# Side-chain substitutions in a minibinder against an HTH iclR-type domain

Target, an HTH iclR-type domain-containing protein from Gammaproteobacteria: MGKRRLAWQFLCLCHAREHDFSAEQVAQAVGMNSENARIFLALLNKAGRLERVWQGRGALSHRYRLLDASPLPLFKRKQPRKQPLVHQRIWNSVRILRMFTVAEVAATARASEITTRRYLRALERSRLLRVVNREEGRVLYRLNLDSGTEPPQVKPGGVYVPSRQQLYPYREEL

Starting binder, 66 residues: SREERIVELKAMIATYDKKISINQGMLKSMKASGDYKQSTFDATDQSAFINMVRFHKAEVELEALQ

Modelled complex:
């Protein structure tokens, strides 16, 4: 959402300069499609962040001013915030279960087995999980390192643990 | 050069800031007097908008270079 971030910056400039604006002006200022600019301003207006200072007529667009330039709750709503990311759900399940199979974590986290298997494998390759037992088509894992509520992040060559600000490289050799 | 562009952008931002202030002063004067043509007000308002867009784009570019 780079365009909406730029649009918000422009609106904050307008606020500082006590200047109203239309959706077309916002679109022109940041290189945004006019329809997308109208949708964005409508969302801000519904959130109580805009005041309509002139009502549009026919082809003439509404004009608004920004009432409050404080950080955007609306961007938080457009960011992925309604449902935790799949890795957060998987990590939450791992911390609760402590010892688990792919199927158990997938069910608890409401995630696909494919996604769950990939993530758990990455955690095991970085030694955040340990394999306790292997059966045909089934692996039993144990949590080795409980790094807290923030999920470890899969990166090139390993897993980054935000709470420790440390990359745990994949073990060498397979 | 990057340093030359940074100096140039800072000068542009200062220039546009001044132009916006002049545009806004003219608009406020027209509103206070009540004696103005709508066409003059609209042209001044459009100039303010154009200068604000230029200011914004210069600020975004400067931020990306620093």
């Amino acid at each position: 959402m780079g365009k909406r971030r730029l649009a918000w910056q422009f609106l904050c400039l307008c606020h500082a300069r006590e200047h109203d604006f239309s959706a077309e002006q916002v679109a022109q200022a940041v290189g945004m499609n006019s329809e997308n600019a109208r949708i964005f301003l409508a969302l801000l207006n519904k959130a109580g962040r805009l005041e309509r200072v002139w009502q549009g007529r026919g082809a003439l667009s509404h004009r608004y001013r920004l009432l409050d330039a404080s950080p955007l709750p609306l961007f938080k709503r457009k960011q992925p915030r309604k449902q935790p990311l799949v890795h957060q759900r998987i990590w939450n399940s791992v911390r609760i279960l402590r010892m688990f199979t792919v199927a158990e974590v997938a069910a608890t986290a409401r995630a696909s087995e494919i996604t769950t298997r990939r993530y758990l494998r990455a955690l095991e390759r970085s030694r955040l999980l340990r394999v306790v037992n292997r059966e045909e088509g089934r692996v039993l894992y144990r949590l080795n390192l409980d790094s807290g509520t923030e999920p470890p992040q899969v990166k090139p060559g390993g897993v980054y643990v935000p709470s420790r600000q440390q990359l745990y490289p994949y073990r060498e050799e397979l | 050069s990057r340093e030359e562009r940074i100096v140039e952008l800072k000068a542009m931002i200062a220039t546009y800031d001044k132009k916006i202030s002049i545009n806004q002063g003219m608009l406020k004067s027209m509103k206070a007097s009540g004696d103005y043509k709508q066409s003059t007000f609209d042209a001044t308002d459009q100039s303010a908008f154009i200068n604000m867009v230029r200011f914004h784009k210069a600020e975004v570019e400067l931020e990306a270079l620093q």

The site comprised a largely nonpolar helical surface, including target L6, F10, L13 and A29, and a polar edge around target R17, H19 and Q25. Binder helix 2 lay across it, while helix 1 met target R17. All structures and outcomes described here were predicted by computation, and none was checked at the bench. Each mutant was made from the best binder so far, the incumbent, which was replaced only when outranked.

## The surface around target F10

The first mutant combined A48->L and V53->T. Binder A48 had grazed target H19, and V53 had rested against target F10 and A29. Predicted affinity was essentially unchanged. The leucine packed against target H19, while the threonine kept only the A29 contact, so a gain may have offset a loss.

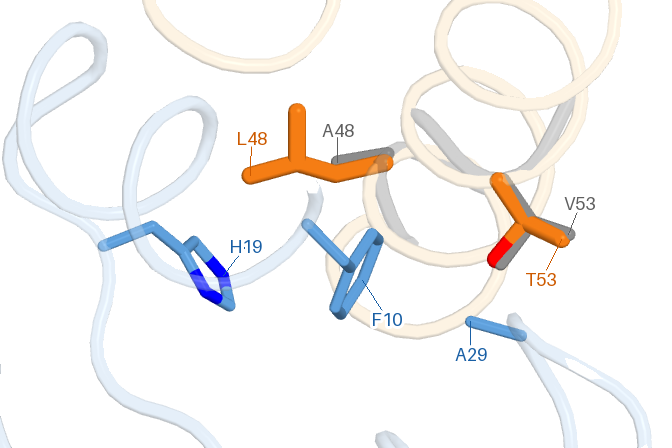
V53->T and A48->L beside target F10, H19 and A29, with old side chains in gray, new ones in orange and target residues in blue. In every panel, a dashed line is a polar contact in that particular model; the text goes by what most predictions agree on, which may be fewer bonds.

K28->R altered a residue with no stable target contact, and F49->E replaced a ring lying against target F10, Q25 and Q28. The mutant ranked far worse and could not be placed reliably. Exchanging aromatic packing for a partly buried charge was the likelier cause.

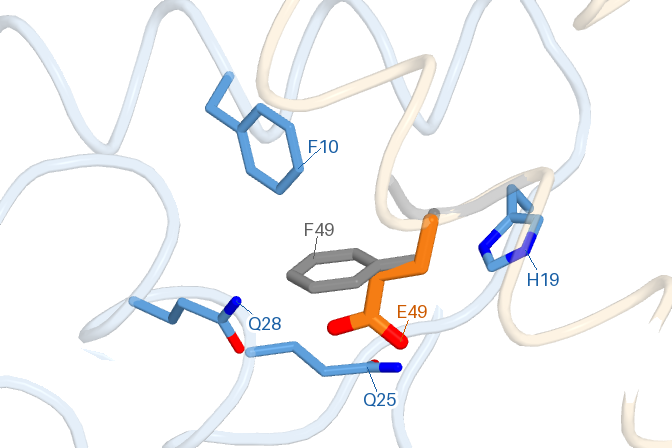
F49->E with target F10, H19, Q25 and Q28.

Next came N23->H and H56->L. Binder N23 had no persistent partner, whereas H56 touched target Q9 and F10. Predicted affinity rose, and this mutant became the incumbent. The leucine also reached target L6, while binder H23 stayed unengaged. Binder Q24 and D45 gained hydrogen bonds to target H19 and Q25, respectively, although V53 left target F10 and V60 left target L6. Leucine plausibly suited this nonpolar surface better, but neither substitution was tested alone.

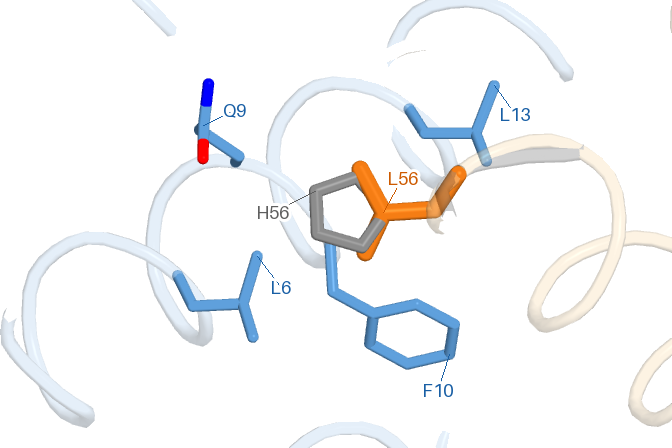
H56->L with target L6, Q9, F10 and L13.

V53->A, F55->G and L56->H changed residues that had covered target A29, L13 and the L6/Q9/F10 patch, respectively. Predicted affinity fell sharply, and no dependable binding mode emerged. The mutant probably gave up too much nonpolar surface, and glycine may also have destabilized helix 2.

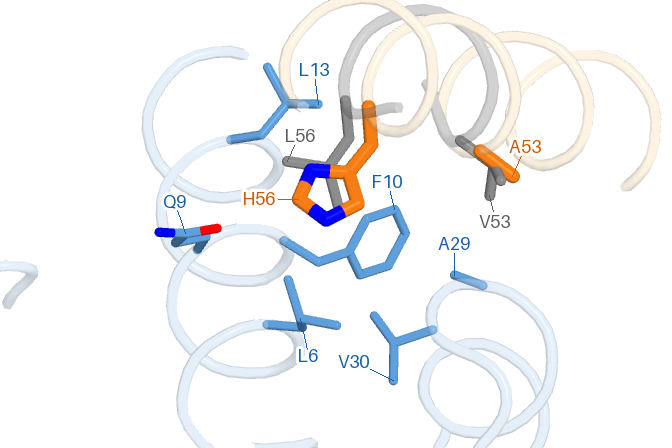
L56->H and V53->A with target L6, Q9, F10, L13, A29 and V30.

## The polar edge around target R17 and H19

Q24->E was paired with D45->E. Binder Q24 had hydrogen-bonded to target H19 and R17, including the arginine's backbone. Binder D45 had hydrogen-bonded to target H19 and Q25 and formed a salt bridge with R63, close to the like charge of target D20. The ranking hardly moved. Binder E24 formed a salt bridge with target R17 and retained H19, but E45 disengaged and M52 lost target R17. These effects may have cancelled.

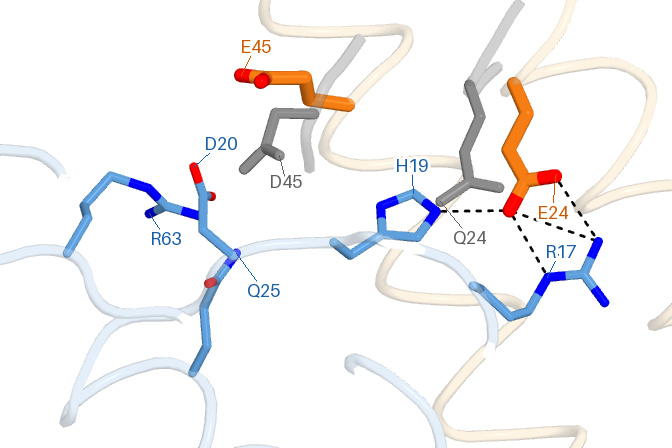
Q24->E and D45->E with target R17, H19, D20, Q25 and R63.

A32->K and A48->Y enlarged two alanines, the first without a lasting contact and the second just reaching target H19. This pair ranked far below the incumbent and gave no credible complex. The earlier contacts did not explain the drop.

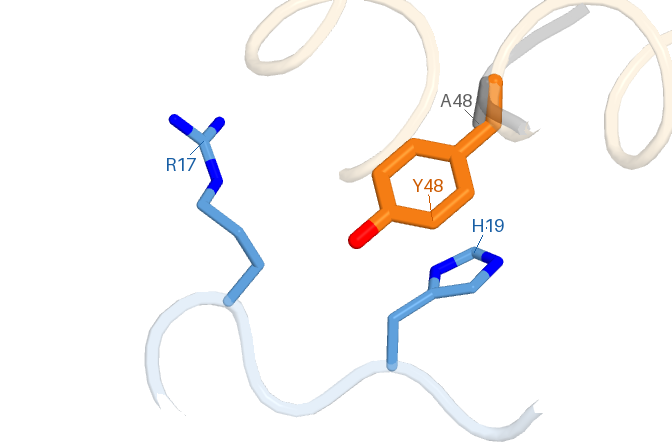
A48->Y beside target R17 and H19.

Q24->W and D45->N acted on the polar network with target R17, H19, Q25 and R63. A large fall in predicted affinity followed, leaving the binder's position unresolved. Tryptophan may have crowded the edge, and neutral asparagine could not have preserved the salt bridge.

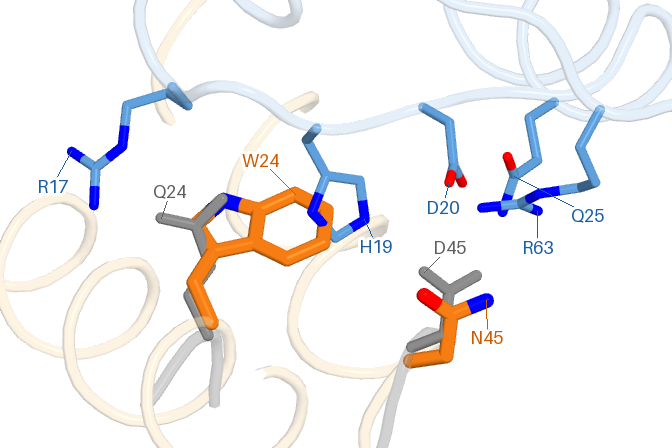
D45->N and Q24->W with target R17, H19, D20, Q25 and R63.

S21->D and Q24->E replaced hydrogen-bond partners of target R17, the glutamine also serving target H19. The mutant ranked much worse. Both acids formed salt bridges with the arginine, but position 24 lost its hydrogen bonds to the target backbone and H19, and binder D45 lost target Q25. Together with binder D17, the new acids may have concentrated too much charge around one arginine.

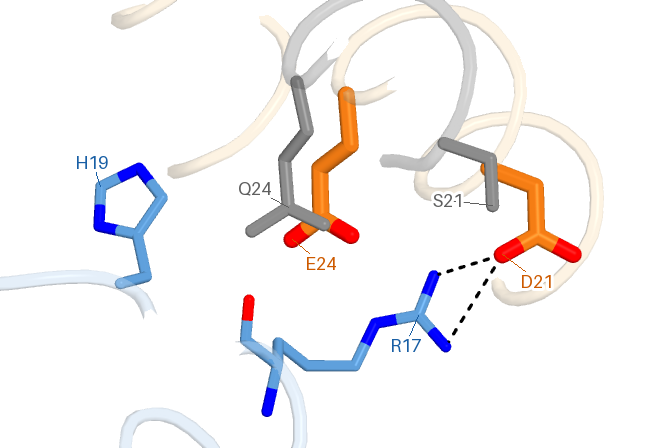
Q24->E and S21->D with target R17 and H19.

## The span from target L6 to H19

I20->F, A48->S and L56->K were introduced together. Binder I20 had leaned on target R17, A48 had skimmed target H19, and L56 had covered target L6, Q9 and F10. Predicted affinity dropped steeply, with no reliable docking. Lysine on a nonpolar patch was a plausible cause, although the bulkier residue 20 could have contributed.

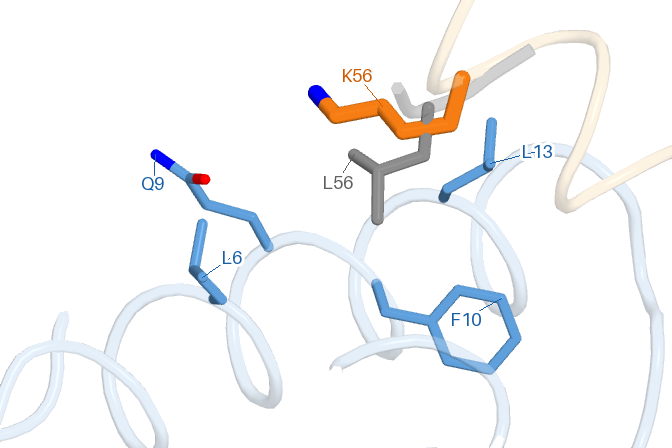
L56->K with target L6, Q9, F10 and L13.

L27->Q changed a residue in marginal contact with target H19, and A64->V one with no consistent partner. The result ranked far worse, and its placement was uncertain. Such sparse contacts offered no explanation.

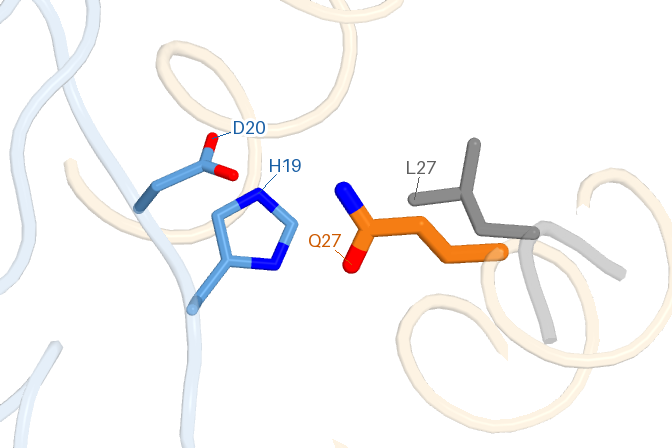
L27->Q near target H19 and D20.

Another mutant carried D45->E, A48->Y and I50->N. Binder D45 had engaged target H19, Q25 and R63, A48 had brushed target H19, and I50 had made no regular contact. It ranked better, and all three substitutions were carried forward. The glutamate kept the aspartate's polar contacts and joined the tyrosine in packing against target H19, while binder N50 remained free. Binder F49 shifted from target Q28 to H19, M52 shifted from target H19 to F10, and Q46 picked up target Q28. Fuller enclosure of the histidine may have helped. Both D45->E and A48->Y had appeared in discarded mutants, suggesting that the accompanying substitutions mattered.

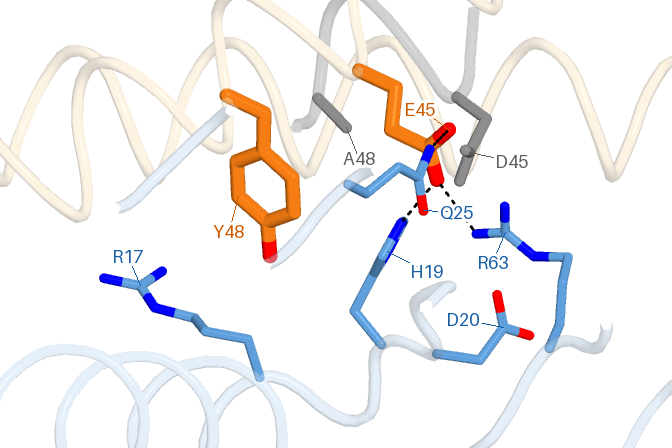
D45->E and A48->Y with target R17, H19, D20, Q25 and R63.

## The centre of binder helix 2

L27->H, at the fringe of target H19, accompanied M52->I, where methionine had nestled among target F10, L13, C14 and R17. Predicted affinity fell substantially, and no trustworthy arrangement was found. A shorter, β-branched side chain may have been unable to follow methionine's path, though the histidine's share remained unknown.

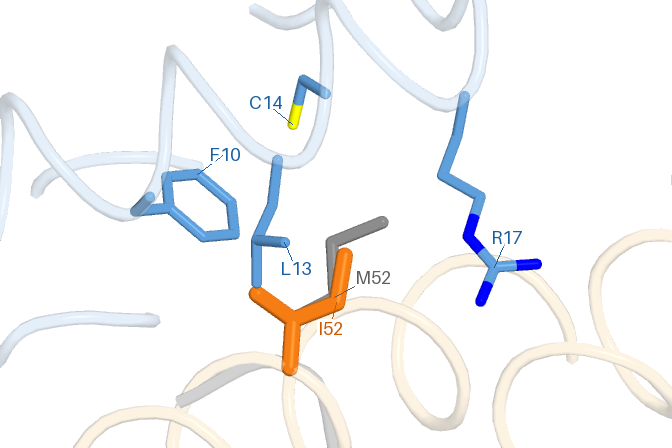
M52->I with target F10, L13, C14 and R17.

E45->S and F49->M replaced the acid linking target H19, Q25 and R63 and the ring against target F10, H19 and Q25. The mutant ranked far worse, without a well-defined complex. Loss of both the salt bridge and the ring's broad surface was a likely reason.

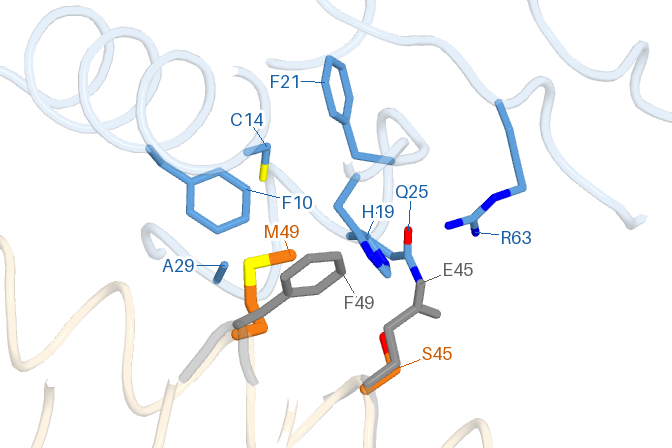
F49->M and E45->S with target F10, C14, H19, F21, Q25, A29 and R63.

E45->D and L56->H restored starting residues. Binder E45 had held the same polar network, and L56 now touched target L6, Q9, F10 and L13. Predicted affinity declined sharply, and the binding mode became uncertain. Both restored residues had been accommodated originally, so the rearranged interface may have come to depend on a longer acid or a nonpolar residue 56.

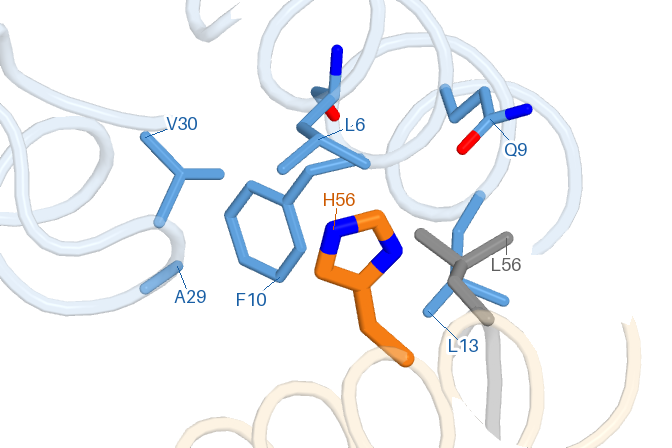
L56->H with target L6, Q9, F10, L13, A29 and V30.

F49->M and L56->M put methionines at the positions facing target F10/H19/Q25 and L6/Q9/F10/L13, respectively. This combination ranked much worse. The binder shifted, and although its M56 preserved the leucine's contacts, M49 retained only target F10. Binder Q46 and M52 lost target Q28 and R17, respectively. The pattern pointed to the missing ring, without isolating it.

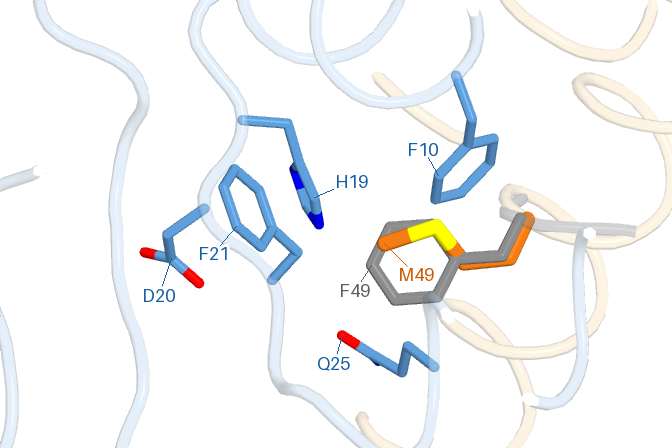
F49->M with target F10, H19, D20, F21 and Q25.

## Target R17 and the adjoining nonpolar patch

Q24->L, Y48->H and F55->H altered a hydrogen-bond partner of target R17 and the rings against target H19 and L13. The fall in predicted affinity was large, and the binder had no convincing placement. Lost hydrogen bonding and smaller, more polar rings could each have contributed.

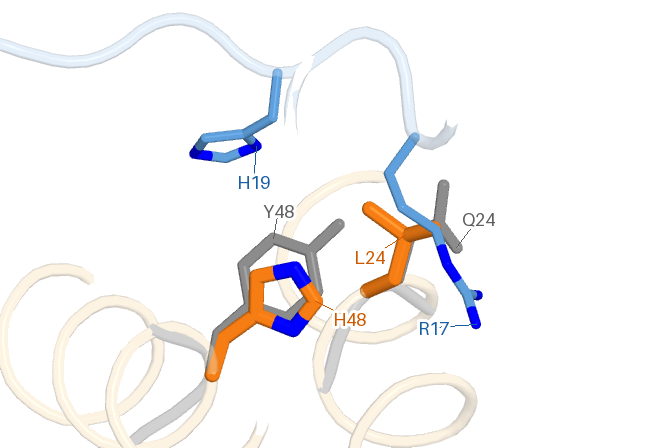
Q24->L and Y48->H with target R17 and H19.

D17->E lengthened an acid salt-bridged to target R17, and Y48->F removed the hydroxyl from the ring on target H19. The mutant ranked about level with the incumbent and was not kept. The glutamate scarcely reached the arginine, whereas the phenylalanine touched both target R17 and H19. The hydroxyl appeared dispensable, and added packing may have balanced the lost bridge.

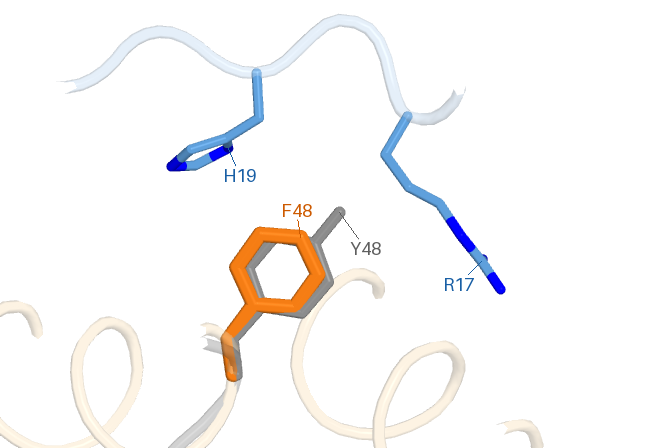
Y48->F beside target R17 and H19.

S21->D was then combined with L56->I. The serine had hydrogen-bonded to target R17, and the leucine had covered target L6, Q9, F10 and L13. Predicted affinity rose, giving a new incumbent. Binder D21 formed a salt bridge with target R17, I56 kept the leucine's partners, and binder V53 and K57 reached target L6, although Q24 lost its bond to the target backbone. Aspartate may have fitted better beside a neutral residue 24 than beside the earlier glutamate, but the extra packing could equally have explained the gain.

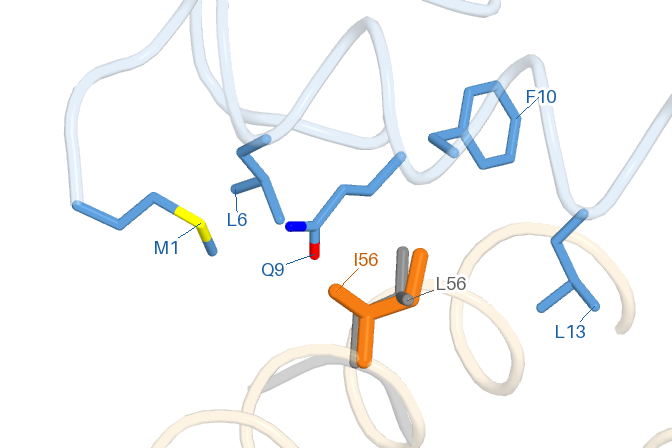
L56->I with target M1, L6, Q9, F10 and L13.

F49->W enlarged the ring among target F10, C14, H19 and Q25, while V53->N replaced a valine against target L6, F10 and A29. The mutant ranked far worse and yielded no reliable complex. The indole may have been too large, or the amide too polar for its surroundings.

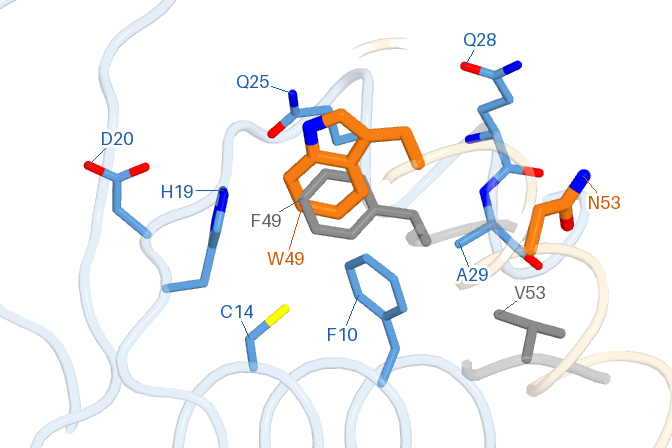
F49->W and V53->N with target F10, C14, H19, D20, Q25, Q28 and A29.

## The interface as a whole

The best design carried S21->D, N23->H, D45->E, A48->Y, I50->N and H56->I. It ranked far better than the start, and its interface was predicted with confidence.

Final binder: SREERIVELKAMIATYDKKIDIHQGMLKSMKASGDYKQSTFDATEQSYFNNMVRFIKAEVELEALQ

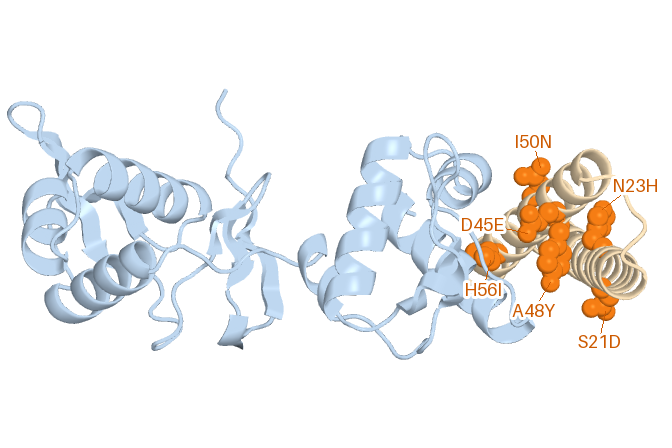
The final complex, with the target in pale blue, the binder in pale orange and side chains differing from the start as orange spheres.

The predictions favored a nonpolar ridge on binder helix 2 over target L6, F10 and L13: phenylalanine at 49, methionine at 52, valine at 53, and leucine or isoleucine at 56. Beside it, they favored an aromatic residue 48 against target H19 and a glutamate at 45 reaching target H19, Q25 and R63. On helix 1, they favored surrounding target R17 with acids at binder positions 17 and 21, isoleucine at 20 and a neutral hydrogen-bonding glutamine at 24.

Mutants that put charge on the ridge, replaced binder F49 or M52, removed the acid at 45, or made positions 17, 21 and 24 all acidic ranked far worse. Because substitutions always came in combination, these preferences remained inferences about side chains acting together.